A minibinder against 3-demethoxyubiquinol 3-hydroxylase

The target is 3-demethoxyubiquinol 3-hydroxylase from Alphaproteobacteria.

Target sequence: MAATKPLPRPGRPGPSVDAMLRVDHAGEYSAVRIYDGQLAVFGRNPRHAALARMIKHMGEQEQVHLEAFNRLLNEREVRPTVMAPVWHAAGYALGAVTALMGEKAAMACTAAVEEVIDGHYARQEERLRKEDPALADLVAKFRADEQEHRDTAIEHGAKETPGYGLLSAVIKTGCRLAIRISEKI

Starting binder sequence: SLEDIKEILRMLPLFFRQAAALVQFILNQKVPETKKIKKIKKKVRKKLKKFKYYLDNFDVDNIDLKKLIDLIKAYLNLFKAVTELNRERAK

The predicted pose of the binder on its target:
Amino acid sequence: MAATKPLPRPGRPGPSVDAMLRVDHAGEYSAVRIYDGQLAVFGRNPRHAALARMIKHMGEQEQVHLEAFNRLLNEREVRPTVMAPVWHAAGYALGAVTALMGEKAAMACTAAVEEVIDGHYARQEERLRKEDPALADLVAKFRADEQEHRDTAIEHGAKETPGYGLLSAVIKTGCRLAIRISEKI
Amino acid sequence: SLEDIKEILRMLPLFFRQAAALVQFILNQKVPETKKIKKIKKKVRKKLKKFKYYLDNFDVDNIDLKKLIDLIKAYLNLFKAVTELNRERAK
């Protein structure tokens, strides 16, 4: 039997645009923190200079995304998630711990996070095309950067890290959990 | 809403089970070990056993706040021990 969506009803069949903005802001903030954590491990070691420059560049792109969502939250009077202090610490910890596991594990972390974000943005973009085309365009632009980050991480050995399947699964489940929390709170 | 909270709470056991499996994988890796690493691995095994105990006793359909707090504390203690292991291995 084919699974079908319930018939739409007036009102809010899915998360509001405000909730989407709150989640996107939390996601970009967390991404910046993940890269900060990775740089805390790799940034002092000359052996990792090229890797550190690459991670710094990806973090700067996430910072641009974060600033855009900061402006949108202000313009539309949307509060940020109340969980922001938790994401501040957890993102940094995730980045640092996976970097301590090695370059390939840090890249596996990046690939997993960016894959979840890419899928999340894809679903938002589809819905926003009808409800807020300008926001859909912005999400599509940012989505392209996330795809590049994922591809770069894979190119740098993400899938060759020992235990990739388990590490990726833990990170993706954690990211999906964080998204659900940020949508509600 | 109450349904949103239940959805979130159902995801927690999956996340924690996956985390436990990853820690077991890390413990089973065949890498050269110092005396210090062996000592830290014993600590990680002890914390993992305690974490699994609290996880096995967590009932998403009958939430007990004390049990939830104890589970989270056990996770954080395990996380700290694993970080110590990873830091020592990175030397």

All structures and binding outcomes described here come from computation, not measurement.

The first step makes Q18R in the starting design, the initial reference, and greatly reduces predicted binding. Gln18, on binder helix 1, lies against the target's Ala169 and Val170 and hydrogen bonds to Thr173. With arginine, the binder cannot be placed reliably. A longer, charged side chain probably fits poorly where a neutral amide meets a hydroxyl among nonpolar neighbors. Gln18 stays.

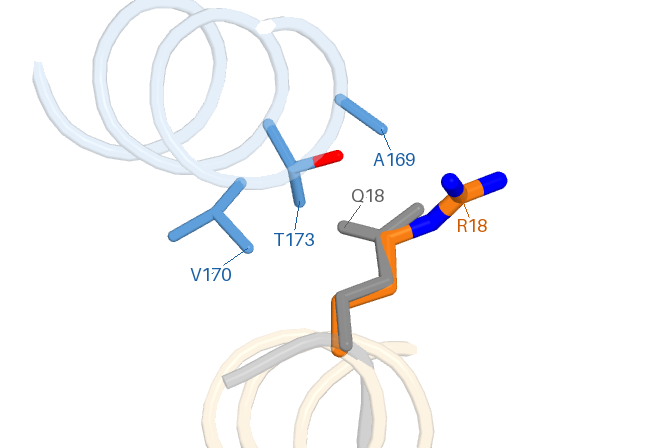
Q18R overlaid on the reference pose, with the old side chain in gray, the new one in orange, and target residues Ala169, Val170 and Thr173 in blue. Dashes in these pictures mark polar contacts in a single prediction; the discussion ignores those that don't recur across predictions.

Under Y75F, predicted affinity rises sharply. Neither tyrosine nor phenylalanine at this position on binder helix 3 keeps a steady contact with the target. Elsewhere, binder Asn86 gains contact with target Leu100, while binder Phe25 loses contact with target Leu166. These shifts do not readily explain so large a gain, though removing the hydroxyl may improve the binder's own packing. The Y75F design becomes the reference.

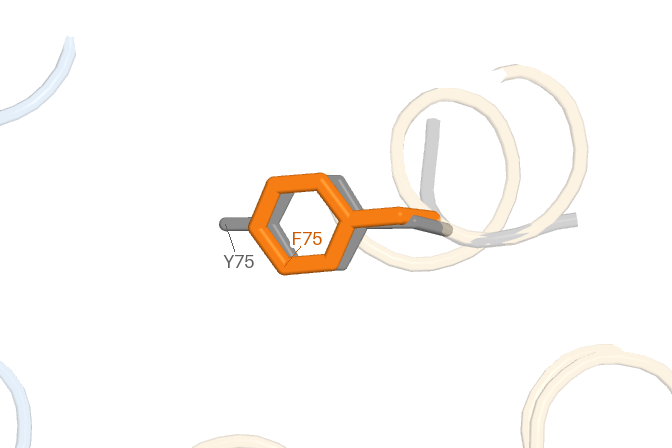
Y75F, with no target residue near enough to be drawn.

The F79Y change is predicted to hurt binding badly. Phe79, also on binder helix 3, rests on the target's Ala93 and Val97, whereas the tyrosine variant has no dependable binding geometry. Neither target side chain can form a hydrogen bond, so the added hydroxyl may be giving up water without finding a partner. Phe79 is retained.

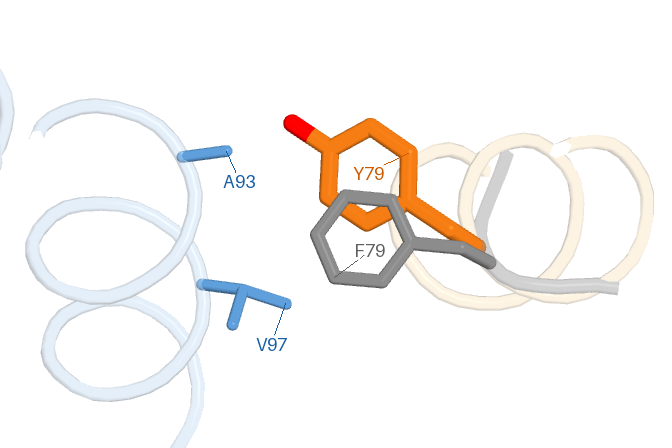
F79Y superimposed on the reference pose beside target Ala93 and Val97.

Relative to the reference, F25N weakens modelled binding considerably. The ring of Phe25, on binder helix 1, covers Pro162 and Gly163 in a target loop, while asparagine only grazes target Leu166. Binder Met11 gains contact with target Arg180, but binder Phe15 and Gln18 both lose target Val170. The smaller, polar residue thus appears to disturb packing farther along the helix as well, and it is not kept.

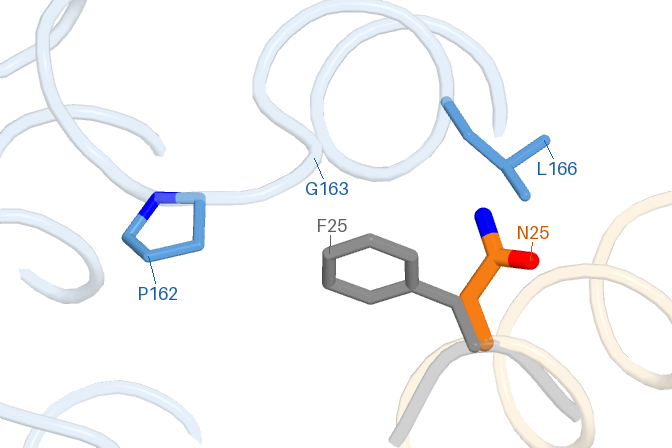
F25N with target Pro162, Gly163 and Leu166.

With D4E, computed affinity hardly moves. Asp4, near the start of binder helix 1, lies against target Lys184 and forms a salt bridge with it, and glutamate does both as well. The charge pair seems to accommodate an extra methylene without profiting from it. The reference keeps Asp4.

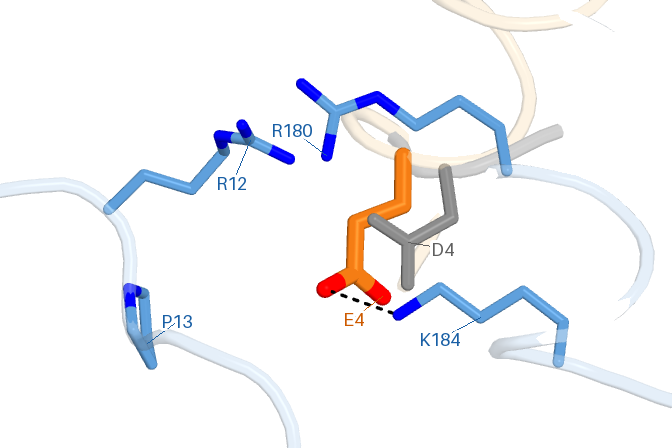
D4E with target Arg12, Pro13, Arg180 and Lys184.

The L22I substitution severely impairs predicted binding. Leu22 of binder helix 1 sits among the target's Leu166, Leu167 and Val170, and no trustworthy placement emerges for the isoleucine variant. The two residues are equal in size and similarly hydrophobic, which points to shape: isoleucine branches next to the backbone, suits a helix less well, and may not reach into this cluster in the same way. Leu22 remains.

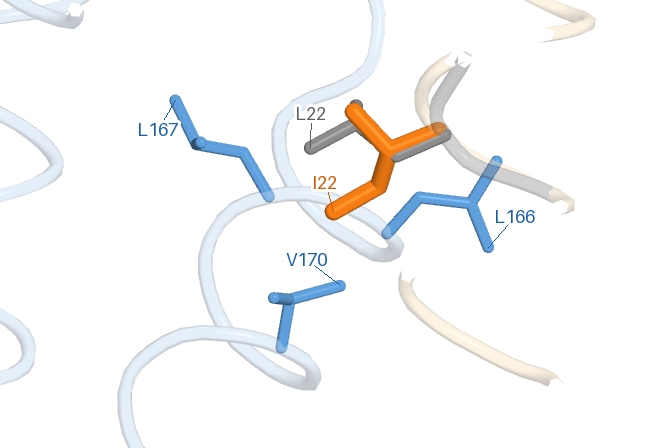
L22I laid over the reference pose, with target Leu166, Leu167 and Val170.

The effect of E7Y is a large reduction in expected binding. Glu7, on binder helix 1, forms a salt bridge with target Arg180. The variant adopts a different pose, in which Tyr7 meets the target's Ala40 and Arg44. The lost charge pair may have helped to set the binder's position, and the new contacts evidently do not compensate. The substitution is discarded.

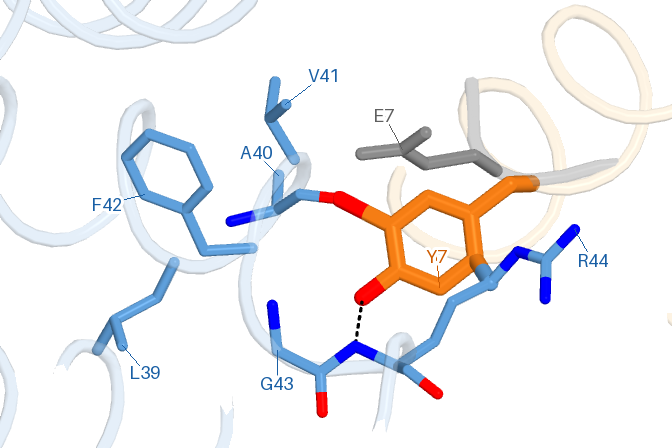
E7Y, with the reference binder overlaid on the variant's pose beside target residues Leu39 through Arg44.

Under A21V, modelled affinity falls steeply. The methyl group of Ala21, on binder helix 1, touches target Leu166, and with valine the binder's position becomes uncertain. There may be too little room for two more methyl groups, and valine also favors a helix less than alanine does. Ala21 stays.

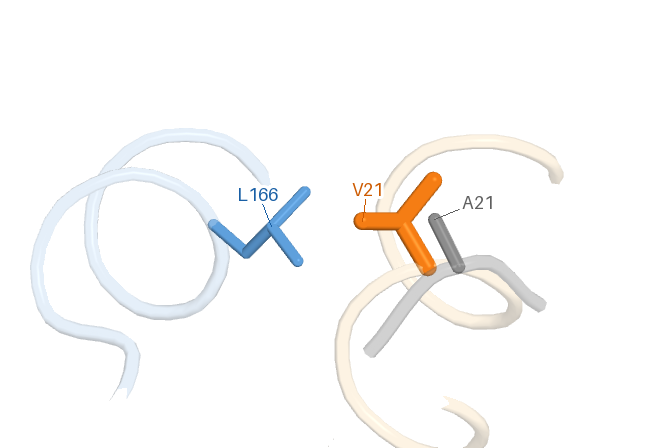
A21V superimposed on the reference pose next to target Leu166.

The F25A change hurts predicted binding. In place of the binder ring's contacts with target Pro162 and Gly163, alanine makes only a glancing contact with target Leu166. Binder Met11 again picks up target Arg180. The contacts with target Val170 that were lost under F25N survive, which may be why this penalty is milder, but a methyl group seems too short to cover the loop. The reference is unchanged.

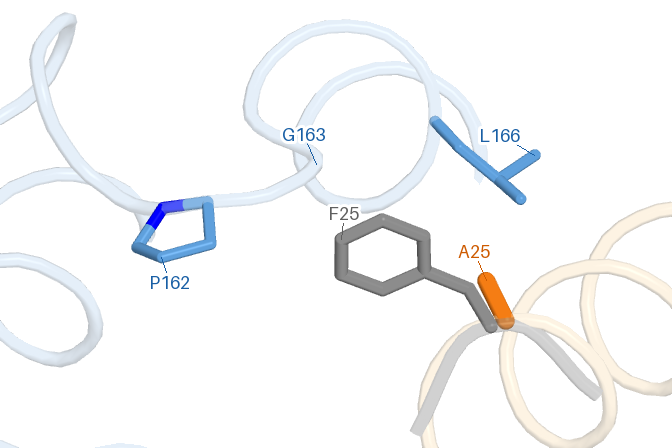
F25A with target Pro162, Gly163 and Leu166.

Compared with the reference, the L14S variant is predicted to bind far more weakly. Leu14, on binder helix 1, leans on target Thr173, while serine holds no lasting contact with the target. Binder Met11 gains target Arg180 here too. Although threonine has a hydroxyl, what this position apparently supplies is reach and nonpolar surface, and serine offers little of either. Leu14 is kept.

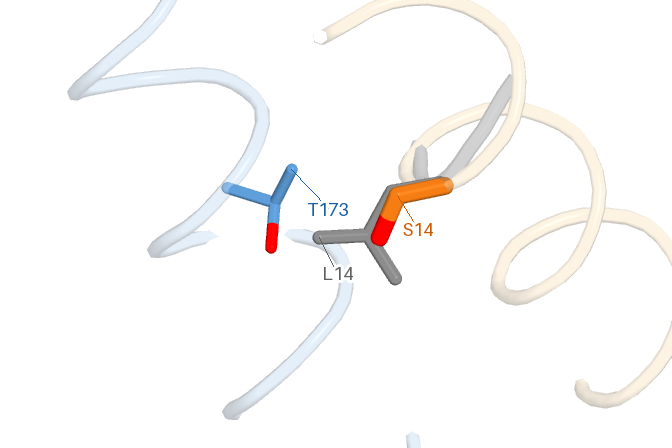
L14S beside target Thr173.

With I26K, computed affinity drops a long way. Ile26, on binder helix 1, only brushes target Met101, yet the lysine variant cannot be positioned with confidence. Losing so light a contact hardly accounts for the result. A charge may be costly beside this nonpolar surface, or isoleucine may support the binder's fold. Ile26 remains.

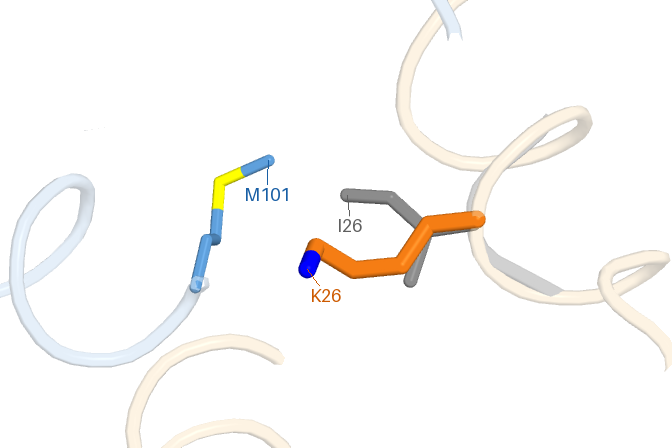
I26K overlaid on the reference pose near target Met101.

The M11F substitution does heavy damage to predicted binding. Met11 of binder helix 1 contacts both Arg176 and Leu177 of the target, whereas phenylalanine retains only Leu177. A flexible, unbranched chain can probably follow this surface in a way that a rigid ring cannot. The reference keeps Met11.

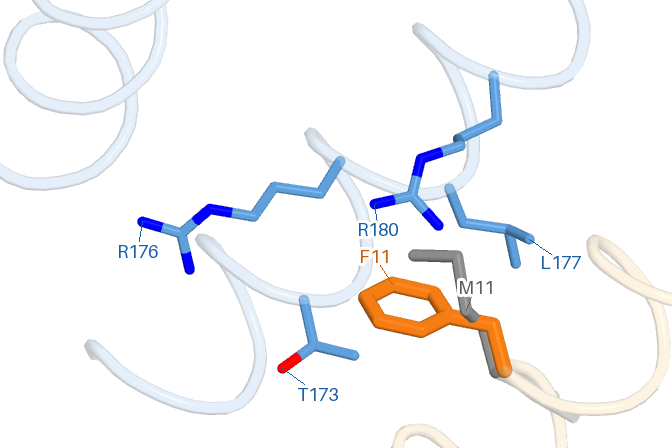
M11F with target Thr173, Arg176, Leu177 and Arg180.

What D4Y does to modelled binding is reduce it greatly. Binder Asp4 pairs with target Lys184, and the tyrosine variant yields no reliable arrangement of the complex. Since glutamate is tolerated here, the likely cause is the missing negative charge, although the bulk of the ring could also contribute. Asp4 stays.

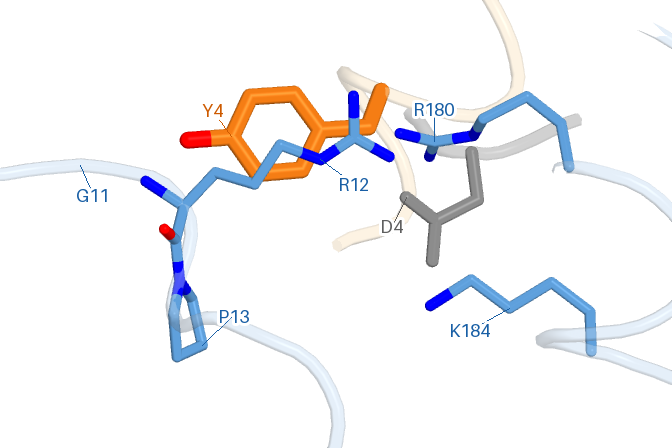
D4Y laid over the reference pose, with target Gly11, Arg12, Pro13, Arg180 and Lys184.

Under F25L, predicted affinity moves downward. Leucine at this binder position keeps contact with target Gly163 and adds Leu166, but gives up Pro162. Asparagine and alanine also lose that proline, which suggests that an aromatic face against the proline ring provides something that these smaller side chains do not. Phe25 is retained.

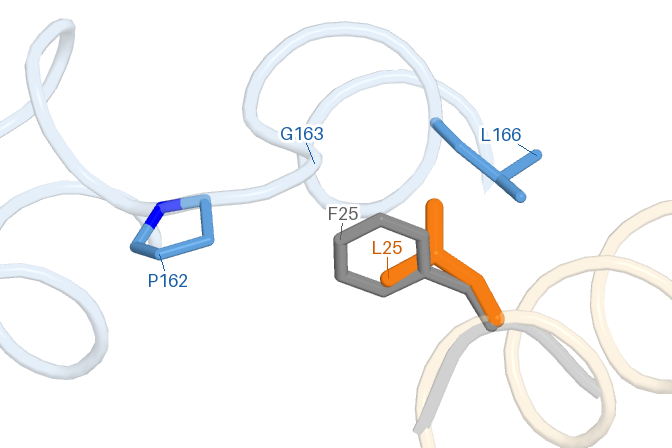
F25L with target Pro162, Gly163 and Leu166.

The N86L change helps predicted binding. Asn86, on binder helix 3, touches target Leu100, and leucine reaches both Leu100 and Met101. Binder Glu7 also gains packing against its salt-bridge partner, target Arg180. Replacing a polar amide with a hydrocarbon side chain plausibly suits the two nonpolar target residues and enlarges the buried patch. The substitution is carried forward.

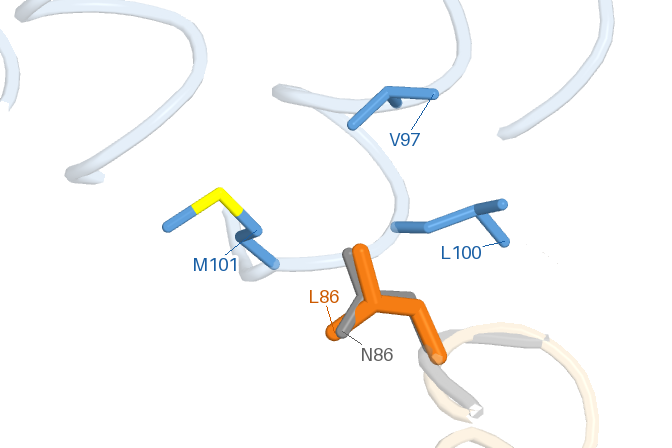
N86L with target Val97, Leu100 and Met101.

The best design overall is Y75F+N86L. It is predicted to bind far better than the starting design, and its interface is modelled with confidence.

Final binder sequence: SLEDIKEILRMLPLFFRQAAALVQFILNQKVPETKKIKKIKKKVRKKLKKFKYYLDNFDVDNIDLKKLIDLIKAFLNLFKAVTELLRERAK

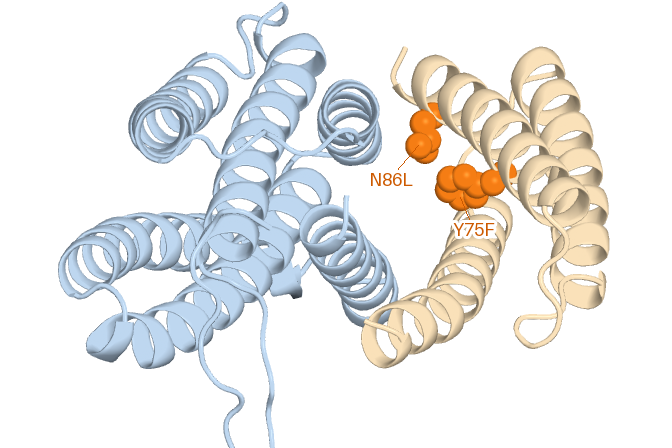
The whole final complex, with the target in pale blue, the binder in pale orange, and the side chains changed by Y75F+N86L as orange spheres.

The predictions favor a binder that lays helix 1 along the target helix running from Leu166 to Lys184, with close nonpolar packing. Binder Ile8 meets target Leu177, Arg180 and Ile181, and binder Phe15 meets target Val170, Thr173 and Gly174, although neither position is tested by substitution. Among the residues compared, the preferred ones on the binder are a flexible methionine at 11, leucines at 14 and 22, a small alanine at 21, an aromatic ring at 25 for the target's Pro162 loop, and a nonpolar isoleucine at 26. Polar groups are favored where they have partners: either acid at binder position 4 for target Lys184, glutamate at 7 for target Arg180, and neutral glutamine at 18 for target Thr173.

On binder helix 3, the predictions favor Phe79 and Leu86 against the target's nonpolar patch of Ala93, Val97, Leu100 and Met101, with Phe75 apparently helping indirectly. They weigh against ring hydroxyls at binder positions 75 and 79, positive charge at 18 and 26, branching next to the backbone at 21 and 22, aromatic replacements at 4, 7 and 11, and smaller side chains at 14 and 25.